# Nanobody edits against a Roadblock/LAMTOR2 domain-containing protein

Target, a Roadblock/LAMTOR2 domain-containing protein from Nitrososphaera sp.: MDLVTREYESLCEGVAGLAPSIIVSAVLSRGKVLASRVRPGIFIPEGKALDKILLQLDLLVGIPRTNEKAFGKVGYVVVNHGSGDHILFPLEGGHVMVVSVAGPYTHQLIQNVQRAIQDVAVRTGQSRS

Starting nanobody, numbered sequentially along the chain: QVQLQESGGGLVQAGGSLRLSCAASGTFDDNYAIGWYRQAPGKQREWVAGISSGGSTKYADFVKGRFTISRDNAKNTVFLQMNSLKPEDTAVYYCNRIYFFGPNKTDPWGKGTQVTVSS

This is the structural model for those sequences.
């Protein structure tokens, strides 16, 4: 297991611990799950349903990134489903972090996740800032 | 719309077995699973086992190895085979959909089915 994958596994575990309402933290790349932490008793969609969802999540981040020259880098995307949110964070290398939250949260949670992501980028040499 | 009805409970001696049934009217969504939960007097309801529409199964740590969840699509029914029962398994057992973001506050629970395990 290489350094980046190990760091993504640690990231998912650390993010899962930020709030009790977090039921999934995962790092995705082009329709595949690179790392994840899932609360016991939660069922993730399977097979073709999962494949479709992973593609949709990549597009939800990727499409607004085409406007970054005008508006700056995409910070995050929220998909609200009434009973909970998928919060999507762009990562280096075209990867996406998904944090699925089943309850109330504040913007502080988003900031804490962004800090954790930046820490991984520094440790793995994926950020020059 | 899916409606769920529990049955199969009863009184059994420790070490015995019971098979619970969860009969569904209607069709399950592809992304939902069906789960068994239990509630003992004075305790919070807890998840026991779940099965996805595709047949993948999961179990709570305390029941793994003794219980088996299964489904019969022809009968539109989910079963919980409970073996090696212990007095601490005494509870009302409920089935319900397992929602990704947790149970909807407005989703009704059924009446459940009582399981009583005597020592």
């Amino acid at each position: 297991m290489d350094l980046v994958t190990r760091e993504y596994e640690s990231l998912c575990e650390g993010v899962a611990g930020l709030a009790p309402s977090i039921i999934v933290s995962a790092v995705l790349s082009r329709g595949k799950v690179l790392a994840s932490r899932v609360r016991p008793g939660i069922f993730i969609p399977e097979g073709k349903a999962l494949d479709k969802i992973l593609l949709q999540l990549d597009l939800l981040v990727g499409i607004p990134r085409t406007n970054e020259k005008a508006f700056g880098k995409v910070g995050y995307v929220v998909v609200n489903h009434g009973s909970g949110d998928h919060i999507l964070f762009p990562l280096e290398g075209g990867h996406v972090m998904v944090v699925s939250v089943a309850g109330p949260y504040t913007h502080q949670l988003i900031q804490n996740v962004q800090r954790a992501i930046q820490d991984v980028a520094v440790r793995t040499g994926q950020s020059r800032s | 719309q899916v409606q769920l009805q529990e049955s199969g409970g009863g009184l059994v001696q420790a070490g015995g077995s019971l098979r619970l049934s969860c009969a569904a009217s209607g069709t399950f969504d592809d992304n939902y699973a069906i789960g068994w939960y239990r509630q003992a007097p004075g305790k919070q309801r807890e998840w026991v086992a779940g099965i996805s529409s595709g047949g993948s199964t999961k179990y709570a740590d305390f029941v793994k190895g003794r219980f088996t969840i299964s489904r019969d699509n022809a009968k539109n029914t989910v079963f919980l085979q409970m073996n090696s029962l212990k007095p601490e398994d005494t509870a009302v057992y409920y089935c319900n959909r397992i929602y990704f973001f947790g149970p909807n506050k407005t989703d009704p629970w059924g009446k459940g089915t009582q399981v009583t395990v005597s020592s």

All structures and binding effects described here are computed predictions rather than measurements.

## Design 1: p.Ser56Thr and p.Phe101Met

In the starting binder, Ser56 of CDR2 hydrogen-bonds to target Glu46, while Phe101 of CDR3 lies against target Ile23, His81, Ser83 through His86, Val101 and Ala102. The pair is likely a large setback, and the starting sequence remains the working design. Met101 misses target His81, Val101 and Ala102, and Thr56 only grazes Glu46. A flexible chain may cover this surface less well than a flat ring, although the edits are not separated here.

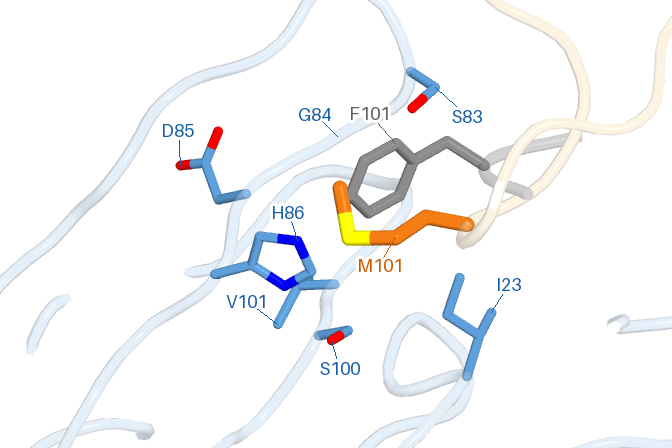
The p.Phe101Met edit beside target Ile23, Ser83 and His86, with the old side chain gray, the new one orange and target residues blue. Only one of the repeated predictions is pictured each time, with dashes for its possible hydrogen bonds; only those that persist from model to model count as bonds in the text.

## Design 2: p.Lys58Ala

Binder Lys58, in CDR2, packs against target Phe43 and hydrogen-bonds to the backbone of Ile42. Following p.Lys58Ala, the nanobody is predicted to bind more weakly, and the edit is dropped. Alanine still touches Phe43, but its methyl group cannot donate a hydrogen bond, which probably accounts for the loss.

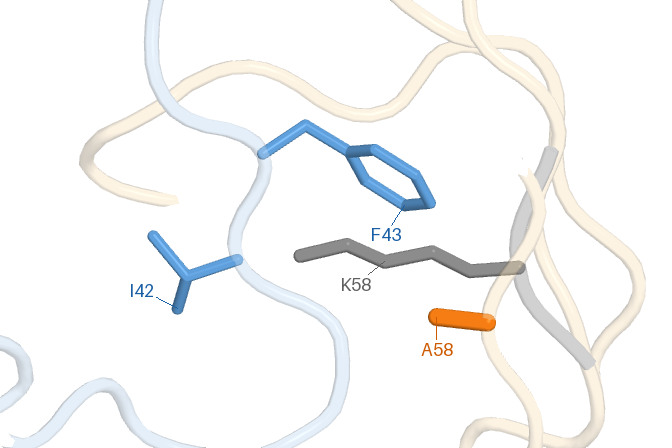
The p.Lys58Ala edit with target Ile42 and Phe43.

## Design 3: p.Ser52Ala and p.Phe100Val

Binder Ser52, in CDR2, touches target Phe43 and hydrogen-bonds to Glu46. Binder Phe100, in CDR3, rests on a largely hydrophobic patch of target Ile23, Val24, Ile42, Ile44, His86 and Ser100. The computed call on this pair is neutral, and the working design is unchanged.

Ala52 keeps the Phe43 contact, but Val100 only skims its patch. Target Glu46 loses its bonds to binder positions 52 and 56 and gains others to binder Ser53 and the Asp30 backbone. These may offset the lost packing.

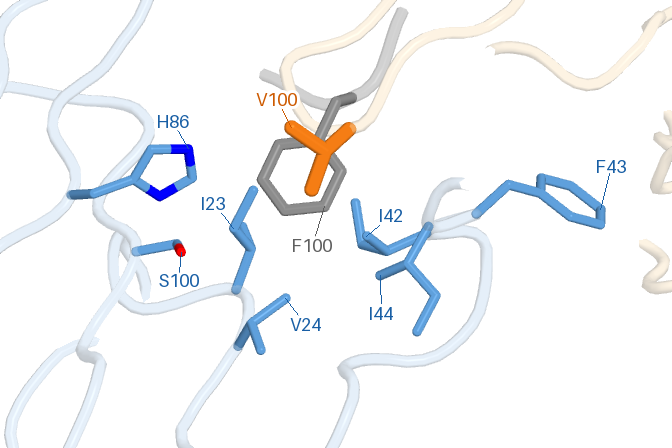
The p.Phe100Val edit among target Ile23, Val24, Ile42, Ile44 and His86.

## Design 4: p.Ala33Asn and p.Gly50Asp

Binder Ala33, in CDR1, packs against target Phe43, which Gly50 of CDR2 lightly brushes. For predicted binding, the pair is strongly detrimental and is discarded. The complex cannot be modelled with confidence, so new contacts are unknown. Larger, polar side chains plausibly crowd the space that receives the nonpolar ring, but either edit could be responsible.

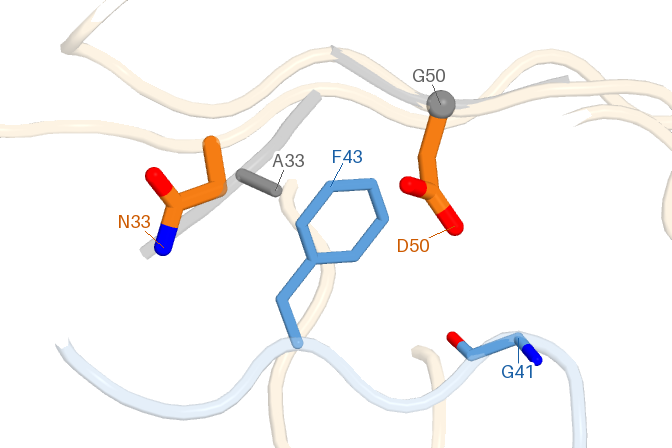
The p.Ala33Asn and p.Gly50Asp edits near target Gly41 and Phe43, laid onto the earlier design's pose.

## Design 5: p.Ser52Ala and p.Ile98Leu

Binder Ser52 and CDR3 residue Ile98 both touch target Phe43, and the serine also bonds to Glu46. Against the working design, this variant is expected to bind more weakly, so it is set aside. Both new residues still meet Phe43. However, binder positions 52 and 56 lose their hydrogen bonds to Glu46, and Lys58 trades its bond to the target Ile42 backbone for packing on Gly41 and Ile42. Altered branching at position 98 may shift the target loop, though that edit is not tested alone.

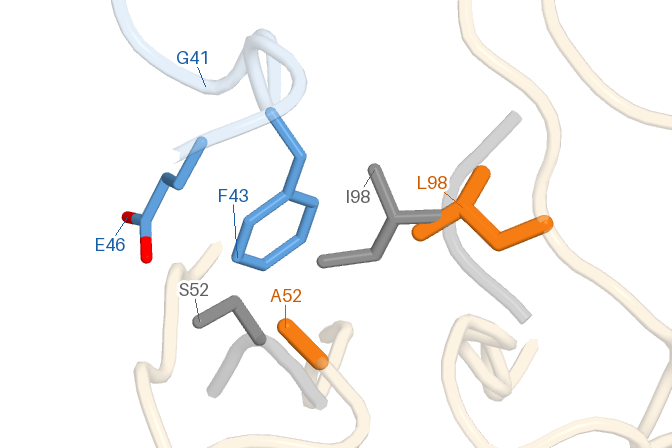
The p.Ser52Ala and p.Ile98Leu edits with target Gly41, Phe43 and Glu46.

## Design 6: p.Ala33Leu

The methyl group of binder Ala33 sits against target Phe43. The p.Ala33Leu edit is likely a setback and is not kept. Leucine also touches Phe43, but binder Ile98 loses contact with the ring, and the hydrogen bonds from binder Ser52 and Lys58 disappear. Because leucine is nonpolar, bulk is the probable problem: it appears to displace the target loop from its other partners.

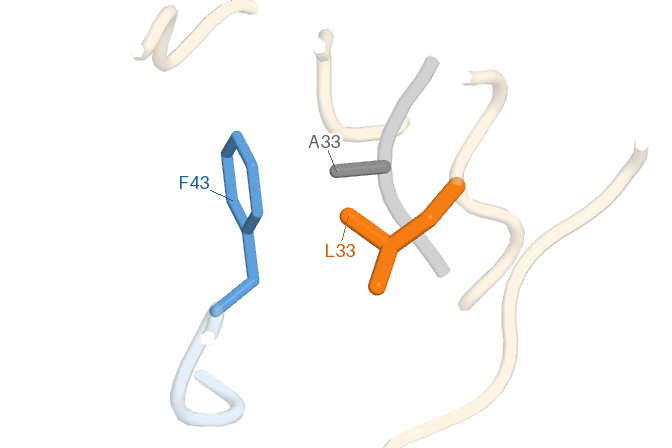
The p.Ala33Leu edit beside target Phe43.

## Design 7: p.Gly50Asn and p.Phe100Asn

Binder Gly50 lies at the edge of target Phe43, and binder Phe100 covers the patch around target Ile23, Val24 and Ile44. Following these edits, predicted binding is much weaker, and neither is retained. No reliable binding arrangement emerges. An amide would suit the hydrophobic patch poorly, and a side chain at position 50 may obstruct Phe43, but their contributions cannot be separated.

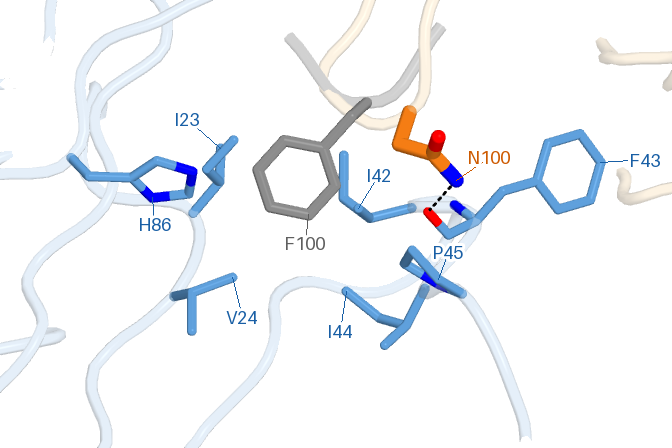
The p.Phe100Asn edit with target Ile23, Val24, Ile42, Ile44 and His86.

## Design 8: p.Ser52Pro

Binder Ser52 packs on target Phe43 and offers its hydroxyl to Glu46. When p.Ser52Pro is evaluated, the predicted effect is neutral, and serine stays. Proline preserves the Phe43 contact, while the bonds from binder positions 52 and 56 to Glu46 are lost. A compact nonpolar ring against Phe43 may compensate, suggesting that the hydroxyl is dispensable.

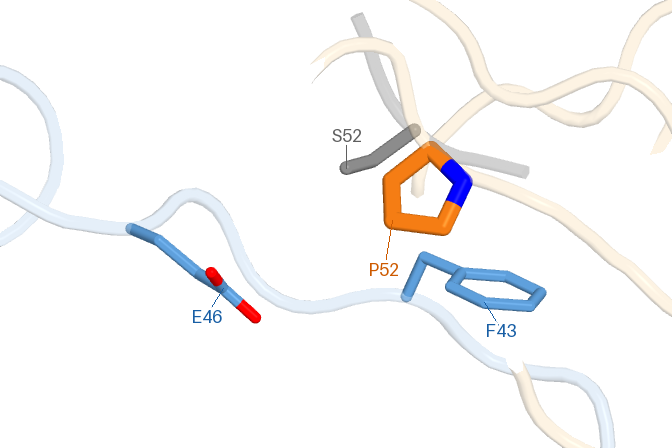
The p.Ser52Pro edit with target Phe43 and Glu46.

## Design 9: p.Phe100Leu

The ring of binder Phe100 spans target Ile23, Val24, Ile42, Ile44, His86 and Ser100. For modelled binding, p.Phe100Leu is detrimental, so phenylalanine remains. Leucine packs only against Ile23, and binder Ser56 loses its bond to target Glu46. Reduced coverage is a likely cause. The still smaller valine is tolerated in design 3, but there it comes with a second edit and new hydrogen bonds.

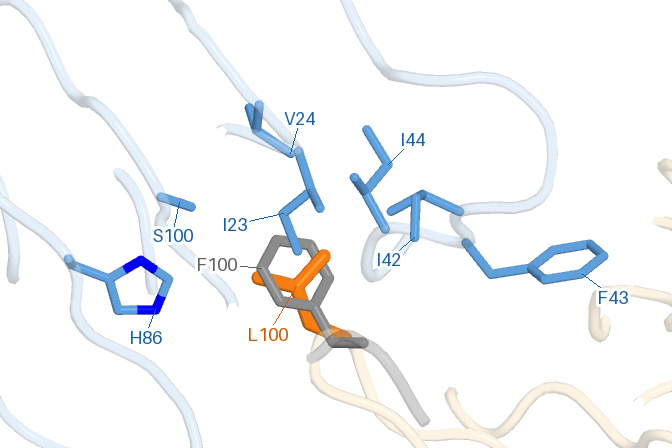
The p.Phe100Leu edit among target Ile23, Val24, Ile42, Ile44 and His86.

## Design 10: p.Phe100Pro

Binder Phe100 reaches both the target strand bearing Ile23 and the loop bearing Ile44. Compared with the working design, the p.Phe100Pro variant is predicted to bind more weakly and is passed over. Proline touches only target Pro45, and neighboring binder Phe101 loses target His81. Besides vacating the patch, proline restricts the backbone and may reshape CDR3.

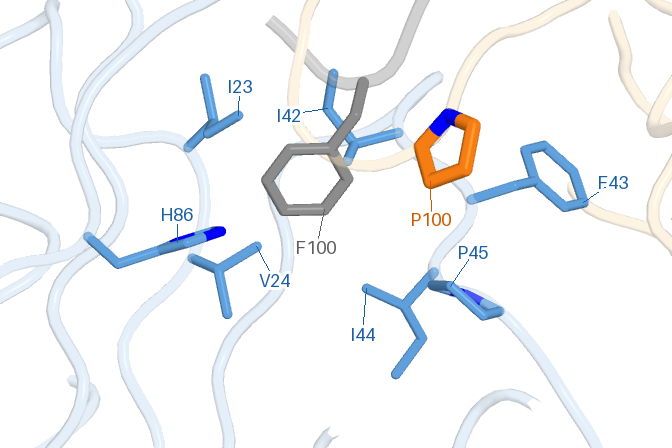
The p.Phe100Pro edit with target Ile23, Ile44, Pro45 and His86.

## Design 11: p.Ser52Asp and p.Phe100Arg

Binder Ser52 bonds to target Glu46, while binder Phe100 occupies the hydrophobic patch. The pair is likely a major setback and goes no further. The modelled placement is too uncertain to assign contacts. Aspartate could repel Glu46, and arginine would bring a charge into nonpolar surroundings, so either or both may be at fault.

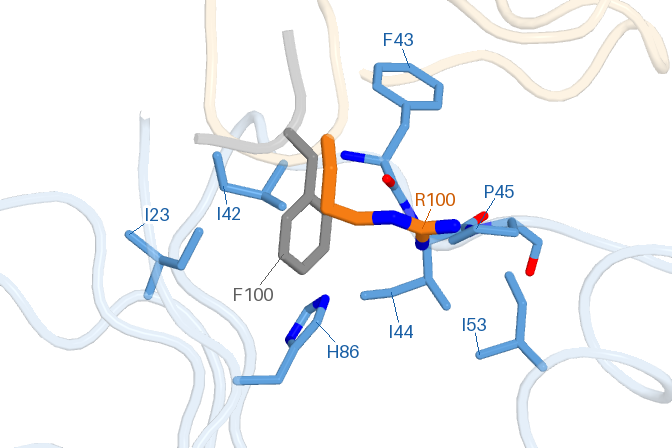
The p.Phe100Arg edit near target Ile23, Ile42, Ile44 and His86, laid onto the earlier design's pose.

## Design 12: p.Ser56Thr

Binder Ser56 contacts the target through a hydrogen bond to Glu46. Following p.Ser56Thr alone, the nanobody is predicted to bind more strongly, and this becomes the working design. Threonine makes the same bond, so the contacts do not explain the gain; its branched side chain may hold the hydroxyl more steadily. The result also points to p.Phe101Met as the likely liability in design 1.

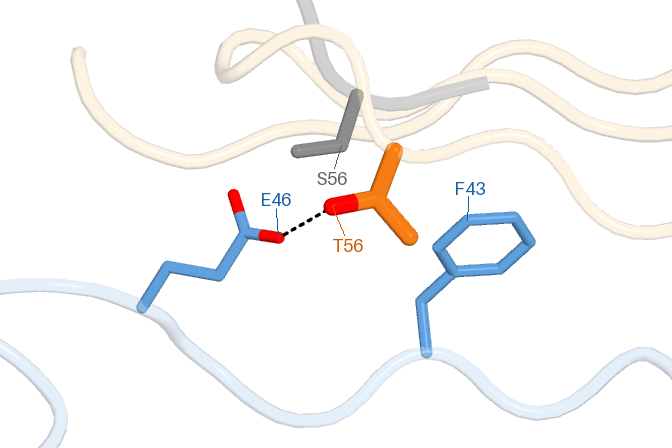
The p.Ser56Thr edit with target Phe43 and Glu46.

## Design 13: p.Thr56Val and p.Lys58Tyr

Binder Thr56 bonds to target Glu46, and binder Lys58 bonds to the target Ile42 backbone while packing on Phe43. The computed call on this pair is strongly unfavorable, and Thr56 and Lys58 stay. The variant yields no trustworthy model of the complex. Valine has threonine's shape without its hydroxyl, and tyrosine lacks lysine's flexible amine, so both polar attachments to the loop are probably lost together.

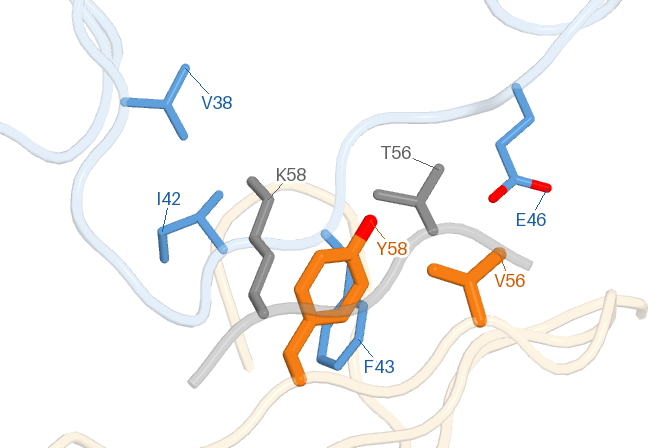
The p.Thr56Val and p.Lys58Tyr edits with target Val38, Ile42, Phe43 and Glu46.

## Design 14: p.Ser52Arg

Binder Ser52 touches target Phe43 and bonds to the acidic Glu46. For predicted binding, p.Ser52Arg is detrimental, and it is not adopted. Arginine nevertheless packs on both residues, forms a salt bridge with Glu46 and hydrogen-bonds to the target Ile44 backbone. These contacts do not account for the decline. Immobilizing and desolvating a long, charged side chain may cost more than they return.

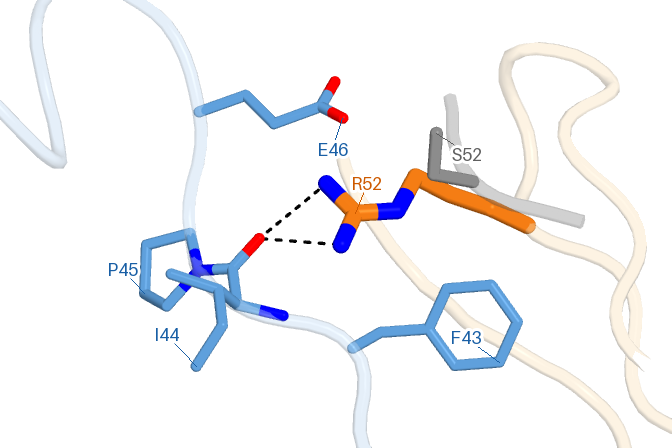
The p.Ser52Arg edit with target Phe43, Ile44, Pro45 and Glu46.

## Design 15: p.Phe100Trp

Binder Phe100 sits on the patch that includes target Ile23, Val24, Ile42 and Ile44. The p.Phe100Trp variant and the working design are expected to bind about equally, so phenylalanine is retained. Tryptophan reaches target Pro45, Leu50 and Ile53 and hydrogen-bonds to target Ser100. It also gives up Ile23 and Ile42, while binder Phe101 loses target His81. The gains and losses appear to cancel.

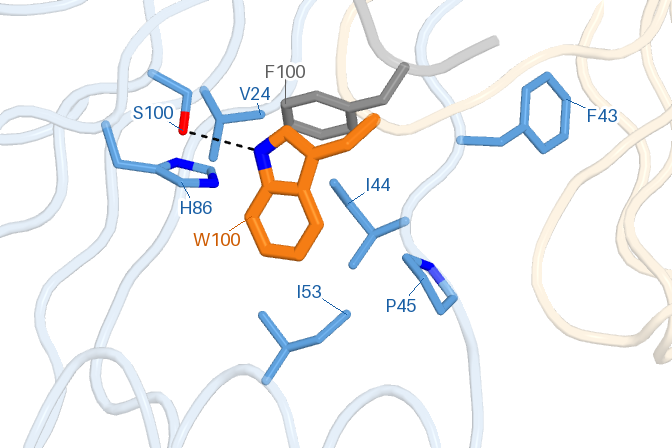
The p.Phe100Trp edit with target Val24, Ile44, Pro45, Ile53 and Ser100.

## Design 16: p.Ser52Gly and p.Phe101Leu

Binder Ser52 meets target Phe43 and Glu46, and binder Phe101 covers the surface around target Gly84. The pair is likely a large setback and is left behind. Gly52 makes only faint contact, and Leu101 loses target Ile23, Asp85, Val101 and Ala102. Together with design 1, this suggests that position 101 needs a broad ring, although glycine may also contribute by loosening CDR2.

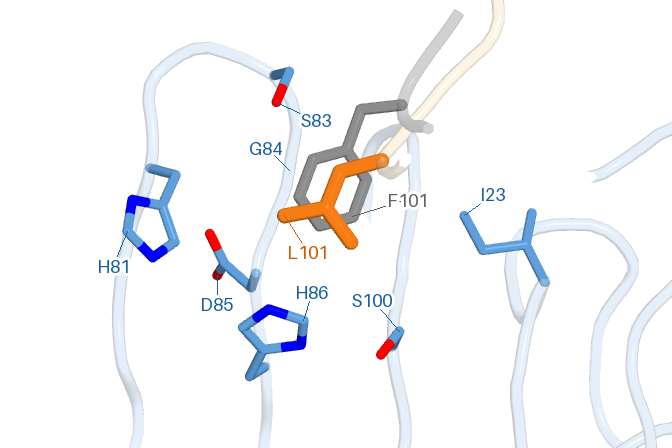
The p.Phe101Leu edit with target Ile23, His81, Ser83, Gly84 and His86.

## Design 17: p.Gly54Leu and p.Asn104Arg

Binder Gly54, in CDR2, scarcely reaches target Glu46, and Asn104, in CDR3, has no consistent target contact. Following these edits, predicted binding is stronger, and both join the working design. Leu54 packs against Glu46, Arg104 brushes target Ser83, and binder Phe100 exchanges target Ile42 for Pro45. Leucine may help by covering the glutamate's nonpolar stem and sheltering its hydrogen bonds, but neither edit is tested alone.

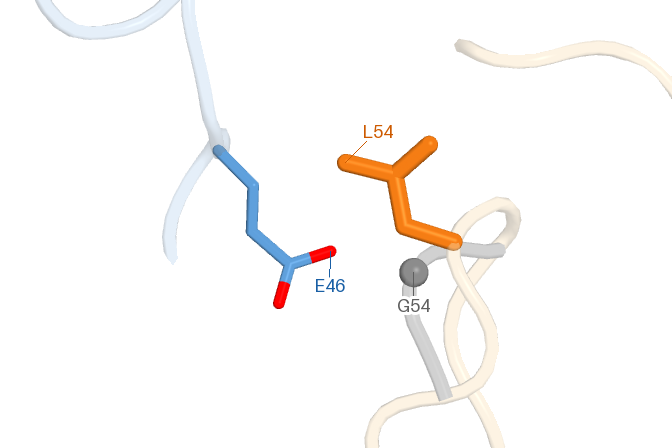
The p.Gly54Leu edit beside target Glu46.

## Final design and what the predictions favor

Design 17 is the best overall, carrying p.Gly54Leu, p.Ser56Thr and p.Asn104Arg. Its interface is modelled with confidence, and it is predicted to bind far better than the starting nanobody.

Final sequence: QVQLQESGGGLVQAGGSLRLSCAASGTFDDNYAIGWYRQAPGKQREWVAGISSLGTTKYADFVKGRFTISRDNAKNTVFLQMNSLKPEDTAVYYCNRIYFFGPRKTDPWGKGTQVTVSS

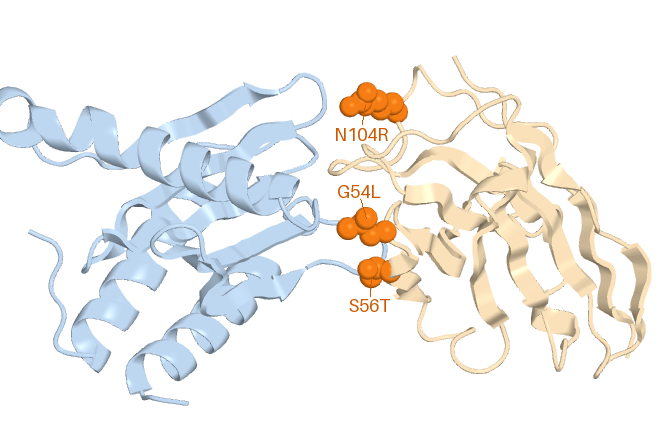
The final complex, with the target pale blue, the binder pale orange and side chains that differ from the start as orange spheres.

The predictions favor a close fit around the target loop from Pro40 to Glu46. Target Phe43 is best received by binder Ala33, Ile98 and a compact residue at 52, with Gly50 leaving room. Binder Lys58 secures the target Ile42 backbone, and framework Trp47 rests on target Pro40 and Gly41. At target Glu46, the favored arrangement combines hydroxyls from binder Ser52 and Thr56 with adjacent packing by Leu54.

In CDR3, the predictions favor aromatic rings: phenylalanine or tryptophan at binder position 100 for the patch around target Val24 and Ile44, and phenylalanine at 101 for the surface around target His81 to His86. They disfavor bulk at binder position 33, arginine at 52, loss of Lys58, and leucine or proline at 100. Polar replacements at 50 or 100 and nonaromatic ones at 101 also look worth avoiding, though that evidence comes only from paired edits.